# Fitting a helical minibinder to a barstar-like domain

How do you cover a greasy patch of leucine and tryptophan side chains while also satisfying the exposed backbone and charged groups around its edge? That was the problem posed by this site on a barstar (barnase inhibitor) domain-containing protein from Holophagaceae. Every binding verdict below rests on an assessment of computed structures, and nothing was measured.

The target sequence: MDWSRFATAGDPWIHLWRGTAAGLVDAVPAGKGPLLRWLRGSRMGTRAALMDEWAAAAQFPPHFGATWDGLRDCLADLPEGGIFLILDADQLLQDAPLEDGTTLWAVLADAAGDLAPRPFHLVLQVEASRHGEWVEALGALKVAFRQL

The starting 66-residue minibinder: MSVEEYIMLLPWYIFYAARRGAEAIREVIEEYKRIAEEFEGEEREELLARIEAAERFLEEFERRRR

This is the structural model for those sequences.
Amino acid sequence: MDWSRFATAGDPWIHLWRGTAAGLVDAVPAGKGPLLRWLRGSRMGTRAALMDEWAAAAQFPPHFGATWDGLRDCLADLPEGGIFLILDADQLLQDAPLEDGTTLWAVLADAAGDLAPRPFHLVLQVEASRHGEWVEALGALKVAFRQL
Amino acid sequence: MSVEEYIMLLPWYIFYAARRGAEAIREVIEEYKRIAEEFEGEEREELLARIEAAERFLEEFERRRR
């Protein structure tokens, strides 16, 4: 896996991992990418839990307001951008209202644009039985993404 | 909101509506059709093309659930 292509801003910024969670962990360079940050989709079933996971993963300052505007602002301020590896992404906001899902992806898209030329990339791992449906839905709905 | 913002959001609106089922998807599509009436020319045409893609997604979604 050549992670050097993630060192700069680029499209698509959404990447879908073909393999298992263990396979993704094995593919990541050993601990030396300050831009590489892990998130656990299993811990992000609600808006509140998502805010906690992002704040911890991205090391947001203590005054982070756990709001969508707060998340947008903190992401836009990341001094070197980031590469966010989301395990169990199929569990994102599974216990949240529909609007939280659309708002999340609006905030992430804004971050991708605002941070340029600094990198902002997502690598999504989903449960194997969900992978095909994610590929089909993203494709049919014209979301730009790449499979890894 | 701009047309570009509506276009960016629509796939995610549909994606998360699909967790609730076909009626939720249909409601999003109907809302977007009303929004498209607020635009003209190329902007309206681009938004309608994306709405058509969402309609095809709904048709396939319903076909799989029969």
């Amino acid at each position: 896996m050549d992670w050097s292509r993630f060192a700069t801003a680029g499209d698509p910024w959404i990447h879908l991992w073909r393999g298992t969670a263990a396979g993704l962990v094995d593919a990541v360079p050993a601990g030396k990418g300050p831009l590489l940050r892990w998130l656990r989709g299993s811990r992000m079933g609600t808006r509140a839990a998502l805010m906690d996971e992002w704040a911890a993963a991205a090391q947001f300052p203590p005054h982070f307001g756990a709001t969508w505007d707060g998340l947008r602002d903190c992401l836009a301020d990341l001094p070197e951008g980031g590469i966010f590896l989301i395990l169990d992404a199929d569990q994102l906001l599974q216990d949240a209202p529909l609007e939280d899902g659309t708002t999340l992806w609006a905030v992430l898209a804004d971050a991708a644009g605002d941070l340029a030329p600094r990198p902002f990339h997502l690598v999504l791992q989903v449960e194997a039985s969900r992978h095909g449906e994610w590929v089909e839905a993203l494709g049919a709905l014209k979301v730009a993404f790449r499979q890894l | 909101m701009s047309v570009e913002e509506y276009i960016m959001l629509l796939p995610w609106y549909i994606f998360y509506a699909a967790r609730r089922g076909a009626e939720a998807i249909r409601e999003v599509i109907e809302e977007y059709k009303r929004i498209a009436e607020e635009f003209e020319g190329e902007e309206r045409e681009e938004l309608l093309a994306r709405i058509e893609a969402a309609e095809r997604f709904l048709e396939e979604f319903e076909r799989r659930r029969r």

Each step was compared with the baseline, meaning the best design up to that point. All replacements were in the binder, and target residues are marked as such.

## Helix 1 and the flanking helix 3

Step 1 was Y16F, and here's the deal: it was predicted to bind far worse. In helix 1, Y16 had rested against target L98, G101 and W105 and hydrogen-bonded to W105. Phenylalanine kept the ring but lacked the hydroxyl, and the binder could no longer be placed reliably. That suggests the hydroxyl helped fix the ring in position.

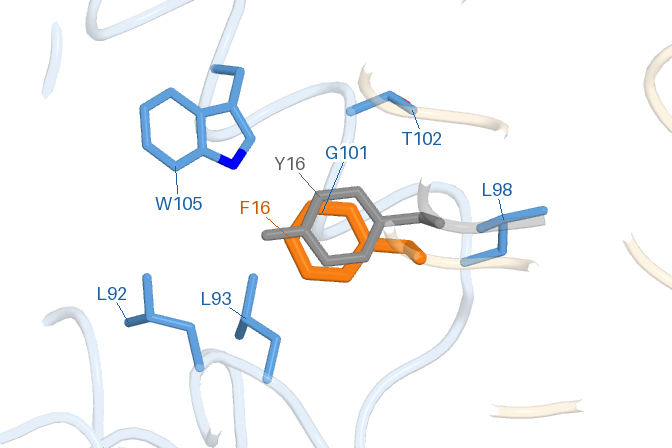
Y16F among target L92, L93, L98, G101, T102 and W105, with the old side chain gray, the new one orange and target residues blue. Throughout, dashed lines are the polar contacts of just the one model drawn; the text counts only contacts that most of the models share.

Step 2 weighed A53V against the baseline, and its predicted binding was judged far worse. A53, in helix 3, had only grazed target A140 and K142, yet the valine variant had no convincing docked arrangement. Perhaps there was too little room for a branched side chain.

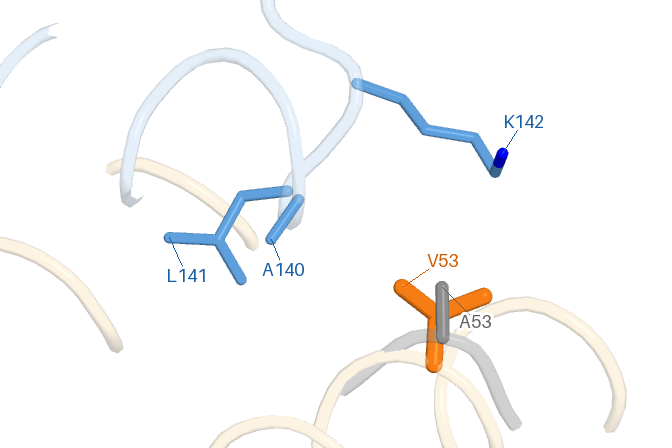
A53V beside target A140, L141 and K142.

Step 3 combined A17L and R64H. Think of the pair as a major downgrade to predicted binding. A17 had sat against target L98, and R64 had formed a salt bridge with target E136. The variant's placement was uncertain. Leucine may have crowded its neighbor, or the shorter, mostly neutral histidine may have lost the ion pair, but the effects could not be separated.

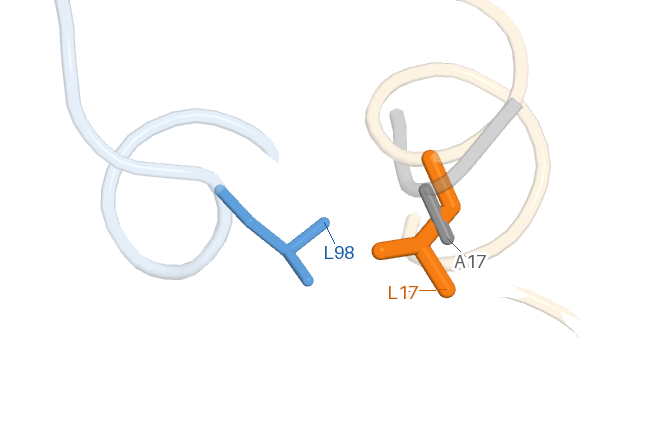
A17L near target L98, with the variant overlaid on the baseline's pose.

In step 4, the prediction was that R50M may render the binder far less potent. R50, in helix 3, had merely brushed target K142, and methionine left no trustworthy model of the complex. Removing a positive charge near a lysine sounds helpful, and that faint contact did not explain the loss.

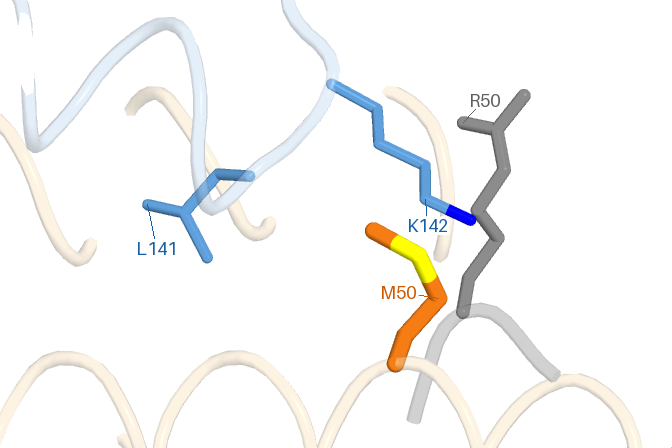
R50M next to target L141 and K142.

## The hydrophobic face of helix 1

Step 5 paired F15Y with A53L, and the upshot was much weaker modelled binding. F15 had lain against target W134 and A137, with A53 at the fringe near target A140 and K142. No dependable pose emerged. Either a hydroxyl in a greasy spot or extra bulk at position 53 could have been responsible, the latter in keeping with A53V.

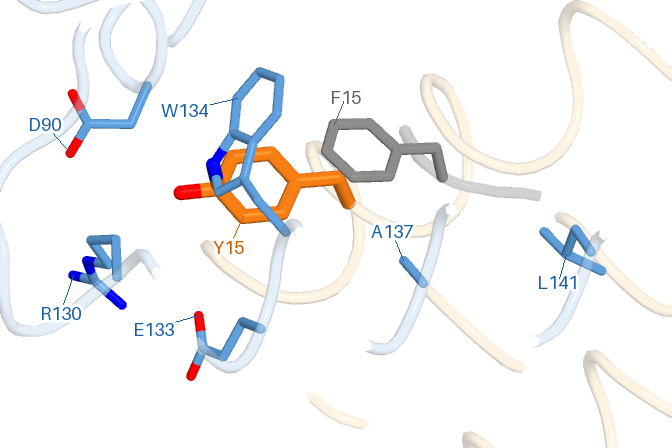
F15Y with target D90, R130, E133, W134, A137 and L141.

Step 6 set F15R alone against the baseline, and its computed binding came out far worse. The ring that had covered target W134 and A137 became a charged side chain, and the binder found no clear seat. Burying a charge against that nonpolar surface was probably costly.

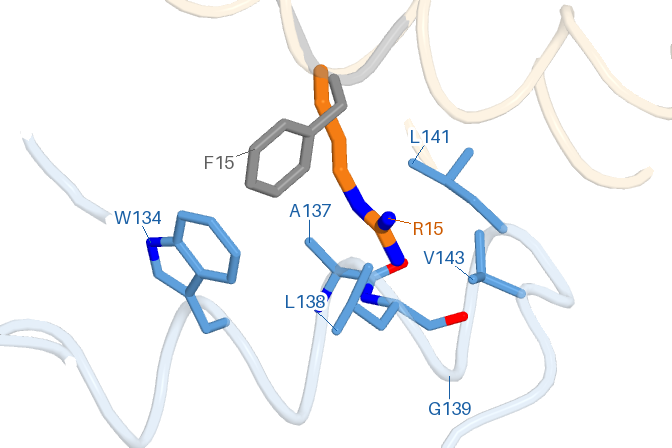
F15R overlaid on the baseline's pose, near target W134, A137, L138, G139, L141 and V143.

Step 7, W12I with A17M, amounted to a steep downgrade in predicted binding. W12 had spread across target T102, W105, L138 and V143, while A17 had met target L98. The new complex was too uncertain to read. Isoleucine cannot fill an indole's space and methionine needs more room than alanine, so either could have spoiled the fit.

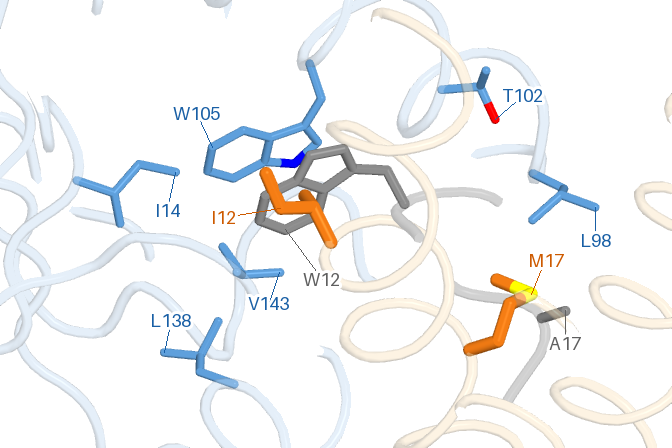
W12I and A17M with target I14, L98, T102, W105, L138 and V143.

Step 8 introduced M8E, which was expected to leave the binder far less potent. M8 had leaned on target A106, whereas the glutamate variant lacked a credible pose. An alanine methyl offers a carboxylate nothing in return for shedding water, which may account for the result.

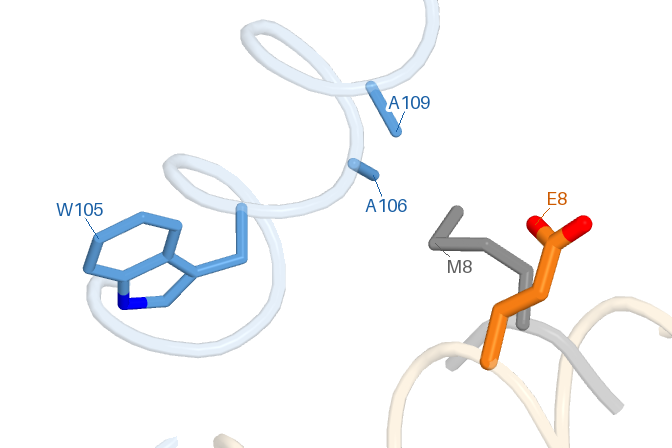
M8E near target W105, A106 and A109.

## The target's loop and the binder's outer surface

Step 9 was R19Q, and the short version is that it bound far worse in the prediction. R19, in helix 1, had hydrogen-bonded to the backbone of target D90, L92 and L93, while Q19 only skimmed target R130 and W134. Binder F15, F57 and R64 gained packing against target L138, A140 and E136, respectively, and P11 lost target V143. The added packing apparently could not make up for arginine's long reach and array of hydrogen-bond donors.

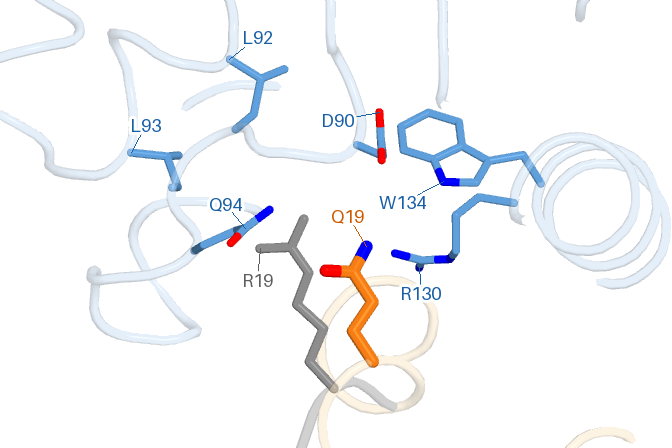
R19Q with target D90, L92, L93, Q94, R130 and W134.

Step 10 compared A24E plus R65H with the baseline, and predicted binding was judged better. Neither position 24 in helix 2 nor position 65 in helix 3 touched the target consistently, before or after, so the contacts did not explain the gain. Both replacements were carried forward as the new baseline, with neither earning individual credit.

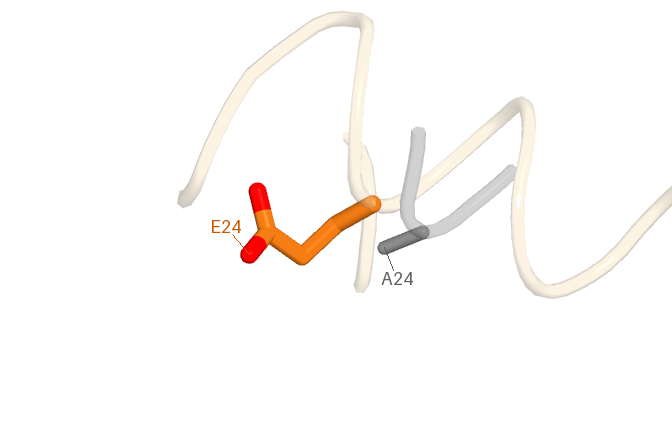
A24E, with no target residue near enough to be drawn.

## The middle of helix 1 and the rim

Step 11 brought in F15D and Y16I, a combination best read as a severe downgrade to modelled binding. The original rings had covered target W134 and A137 on one side and target L98, G101 and W105 on the other. Without them, the binder had no well-defined placement. A charge on the greasy patch and the loss of tyrosine's hydrogen bond were both plausible causes.

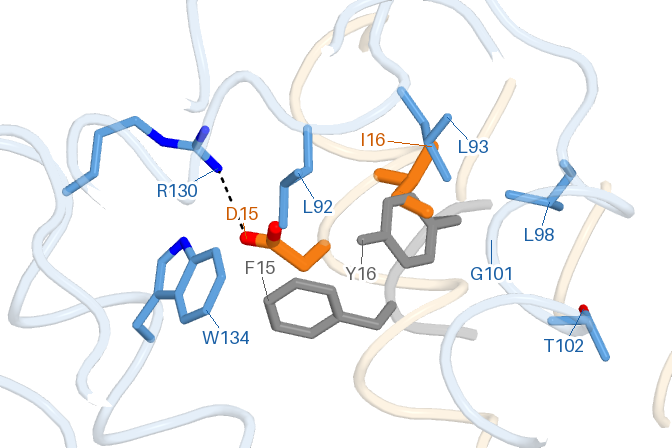
F15D and Y16I among target L92, L93, L98, G101, T102, R130 and W134.

For step 12, the calculation suggested that R19I may make the binder far less potent. Arginine had gripped the target backbone around L92, but isoleucine's short hydrocarbon side chain cannot donate hydrogen bonds. That is a likely reason why no reliable complex emerged.

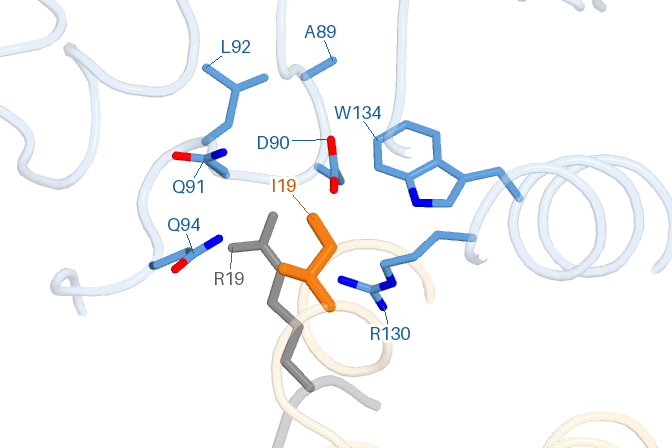
R19I with target A89, D90, Q91, L92, Q94, R130 and W134.

Step 13 joined Y13F to R50K, and here's how it went: predicted binding was far worse. F13 lay against target L98 and T102 just as tyrosine had, while K50 gave up arginine's glancing contact with target K142. Elsewhere, W12 picked up target I14, F15 reached target L141, and R20 regained a hydrogen bond to the target A96 backbone, seen in the starting design. However, P11 lost target V143, and R19 lost its bond to the target D90 backbone. Given R50M, position 50 was a reasonable suspect, although neither replacement was isolated.

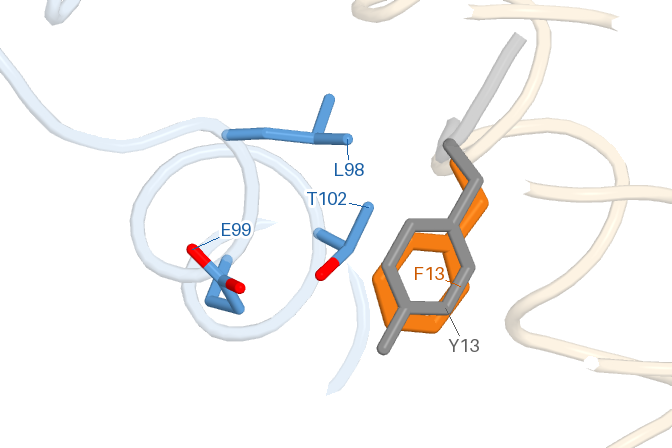
Y13F beside target L98, E99 and T102.

In step 14, E60H was rated against the baseline, and its computed binding was about equivalent. Neither side chain held a lasting target contact from this helix 3 position, which fits the apparent indifference to its charge. The baseline kept E60.

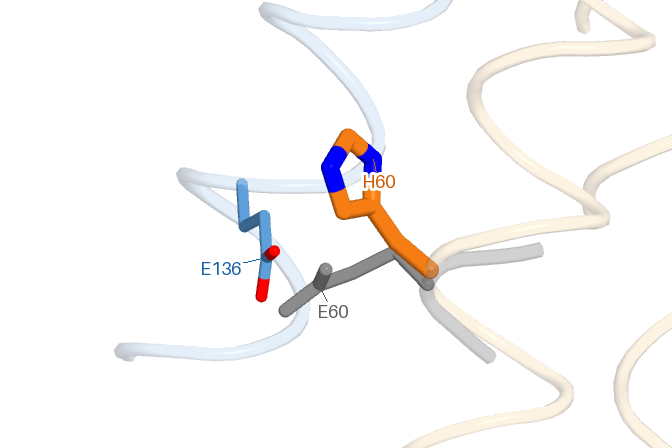
E60H near target E136.

Step 15 was R19M. Count it as a large downgrade to expected binding. Methionine is long and flexible, but it could not supply arginine's hydrogen bonds to the target loop, and the binder's position became doubtful. Together with glutamine and isoleucine, this pointed to a need for the guanidinium group itself.

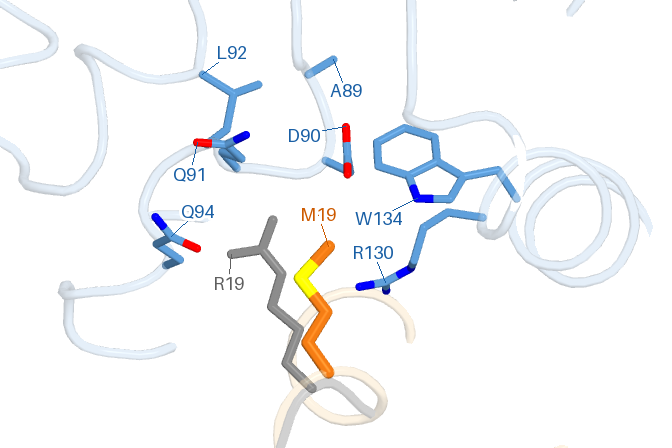
R19M with target A89, D90, Q91, L92, Q94, R130 and W134.

## Where helix 1 meets the target's helices

In step 16, the prediction was that Y13T may render the binder more potent. Tyrosine had rested on target L98 and T102, whereas threonine hydrogen-bonded to target T102. R20 also recovered its bond to the target A96 backbone, while W12 lost contact with target T102. A hydroxyl held close to the helix seems to have suited this polar spot better than a large ring. T13 joined the baseline.

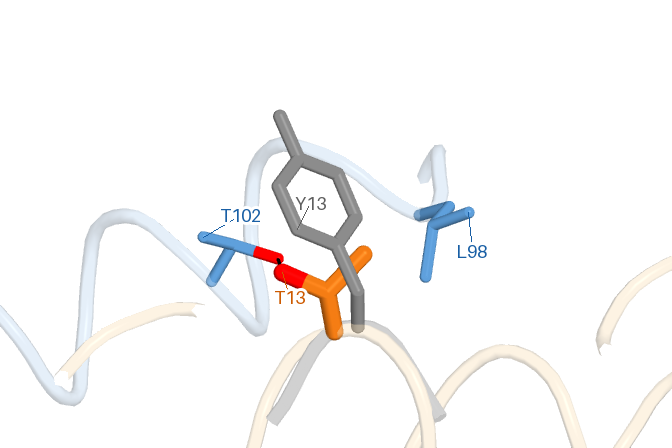
Y13T next to target L98 and T102.

Step 17 combined L9N and W12N, which worked out as a heavy downgrade to predicted binding. L9 had covered target T102 and A106, and W12 had nestled against target W105, L138 and V143. With small polar amides in their place, the binder could not be docked with confidence. Lost hydrophobic burial was the likely cause, though each position's share was unknown.

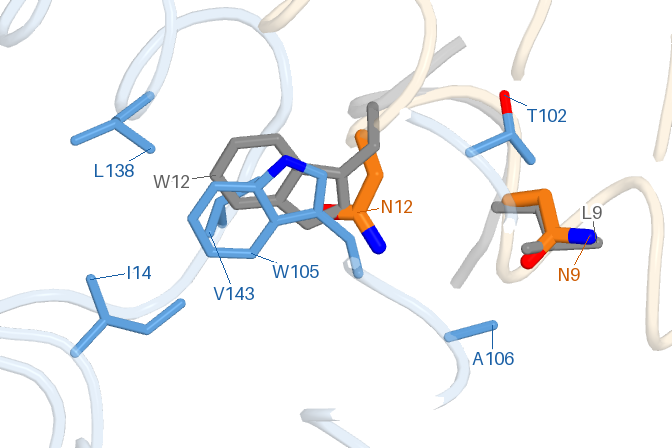
L9N and W12N with target I14, T102, W105, A106, L138 and V143.

Step 18 put F15V up against the baseline, and its modelled binding was judged better. In that baseline, F15 had touched target W134, A137 and L138, of which valine kept only W134. Its neighbors shifted, however: L9 gained target W105, L10 gained target L141, and W12 reached target L124. Meanwhile M8 lost target A106, W12 lost target V143, and F57 lost target L141. A smaller side chain that was still nonpolar may have let helix 1 settle more snugly. V15 was kept.

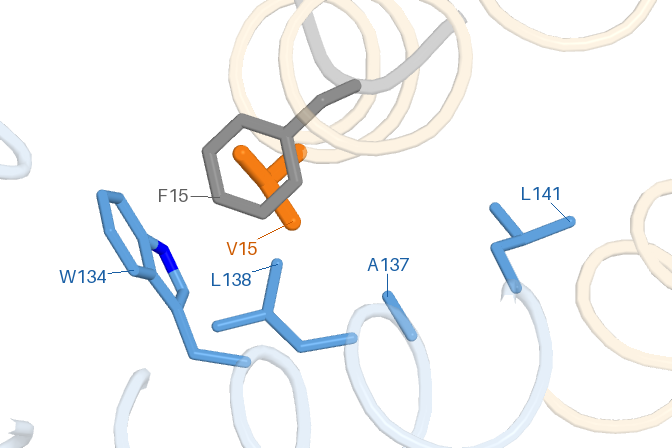
F15V beside target W134, A137, L138 and L141.

## The whole interface

The best design of the series carried Y13T, F15V, A24E and R65H. It was predicted to bind far better than the start, with a confidently modelled interface.

Its sequence: MSVEEYIMLLPWTIVYAARRGAEEIREVIEEYKRIAEEFEGEEREELLARIEAAERFLEEFERRHR

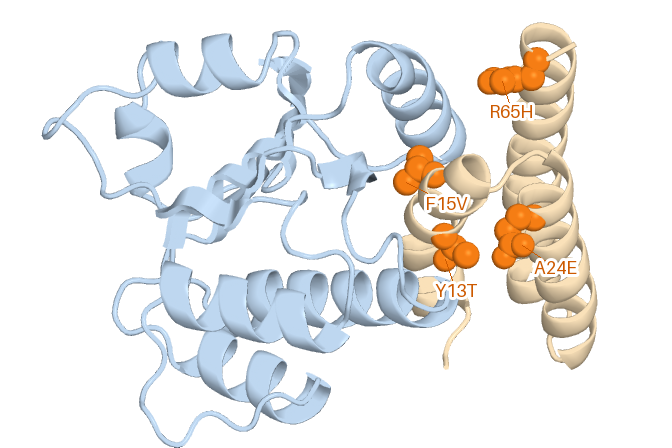
The final complex, with the target pale blue, the binder pale orange and the side chains changed by Y13T, F15V, A24E and R65H as orange spheres.

So what does this target want? The predictions favored a hydrophobic face on helix 1, with M8, L9, L10, P11 and binder I14 surrounding W12. In the final model, that tryptophan lay against target I14, W105, L124, W134 and L138. Position 15 did best with a compact nonpolar side chain, even though valine touched less of the target than phenylalanine.

They also favored precisely placed polar groups: threonine at 13 for target T102, tyrosine at 16 for target W105 and the A89 backbone, and arginines at 19 and 20 for the target backbone at D90, L92 and A96. On helix 3, the preferred design kept a small A53, F57 against the target helix around A137, and R64 paired with target E136. It also kept R50, which in the final model hydrogen-bonded to the target L141 backbone despite the like charge of target K142 nearby.

The predictions argued against introducing charge at 8 or 15, removing the hydroxyl at 16, replacing the arginine at 19 or 50, and adding bulk at 53. Shrinking W12, making L9 polar, enlarging A17 and replacing R64 also looked risky, though those changes were only tried alongside others.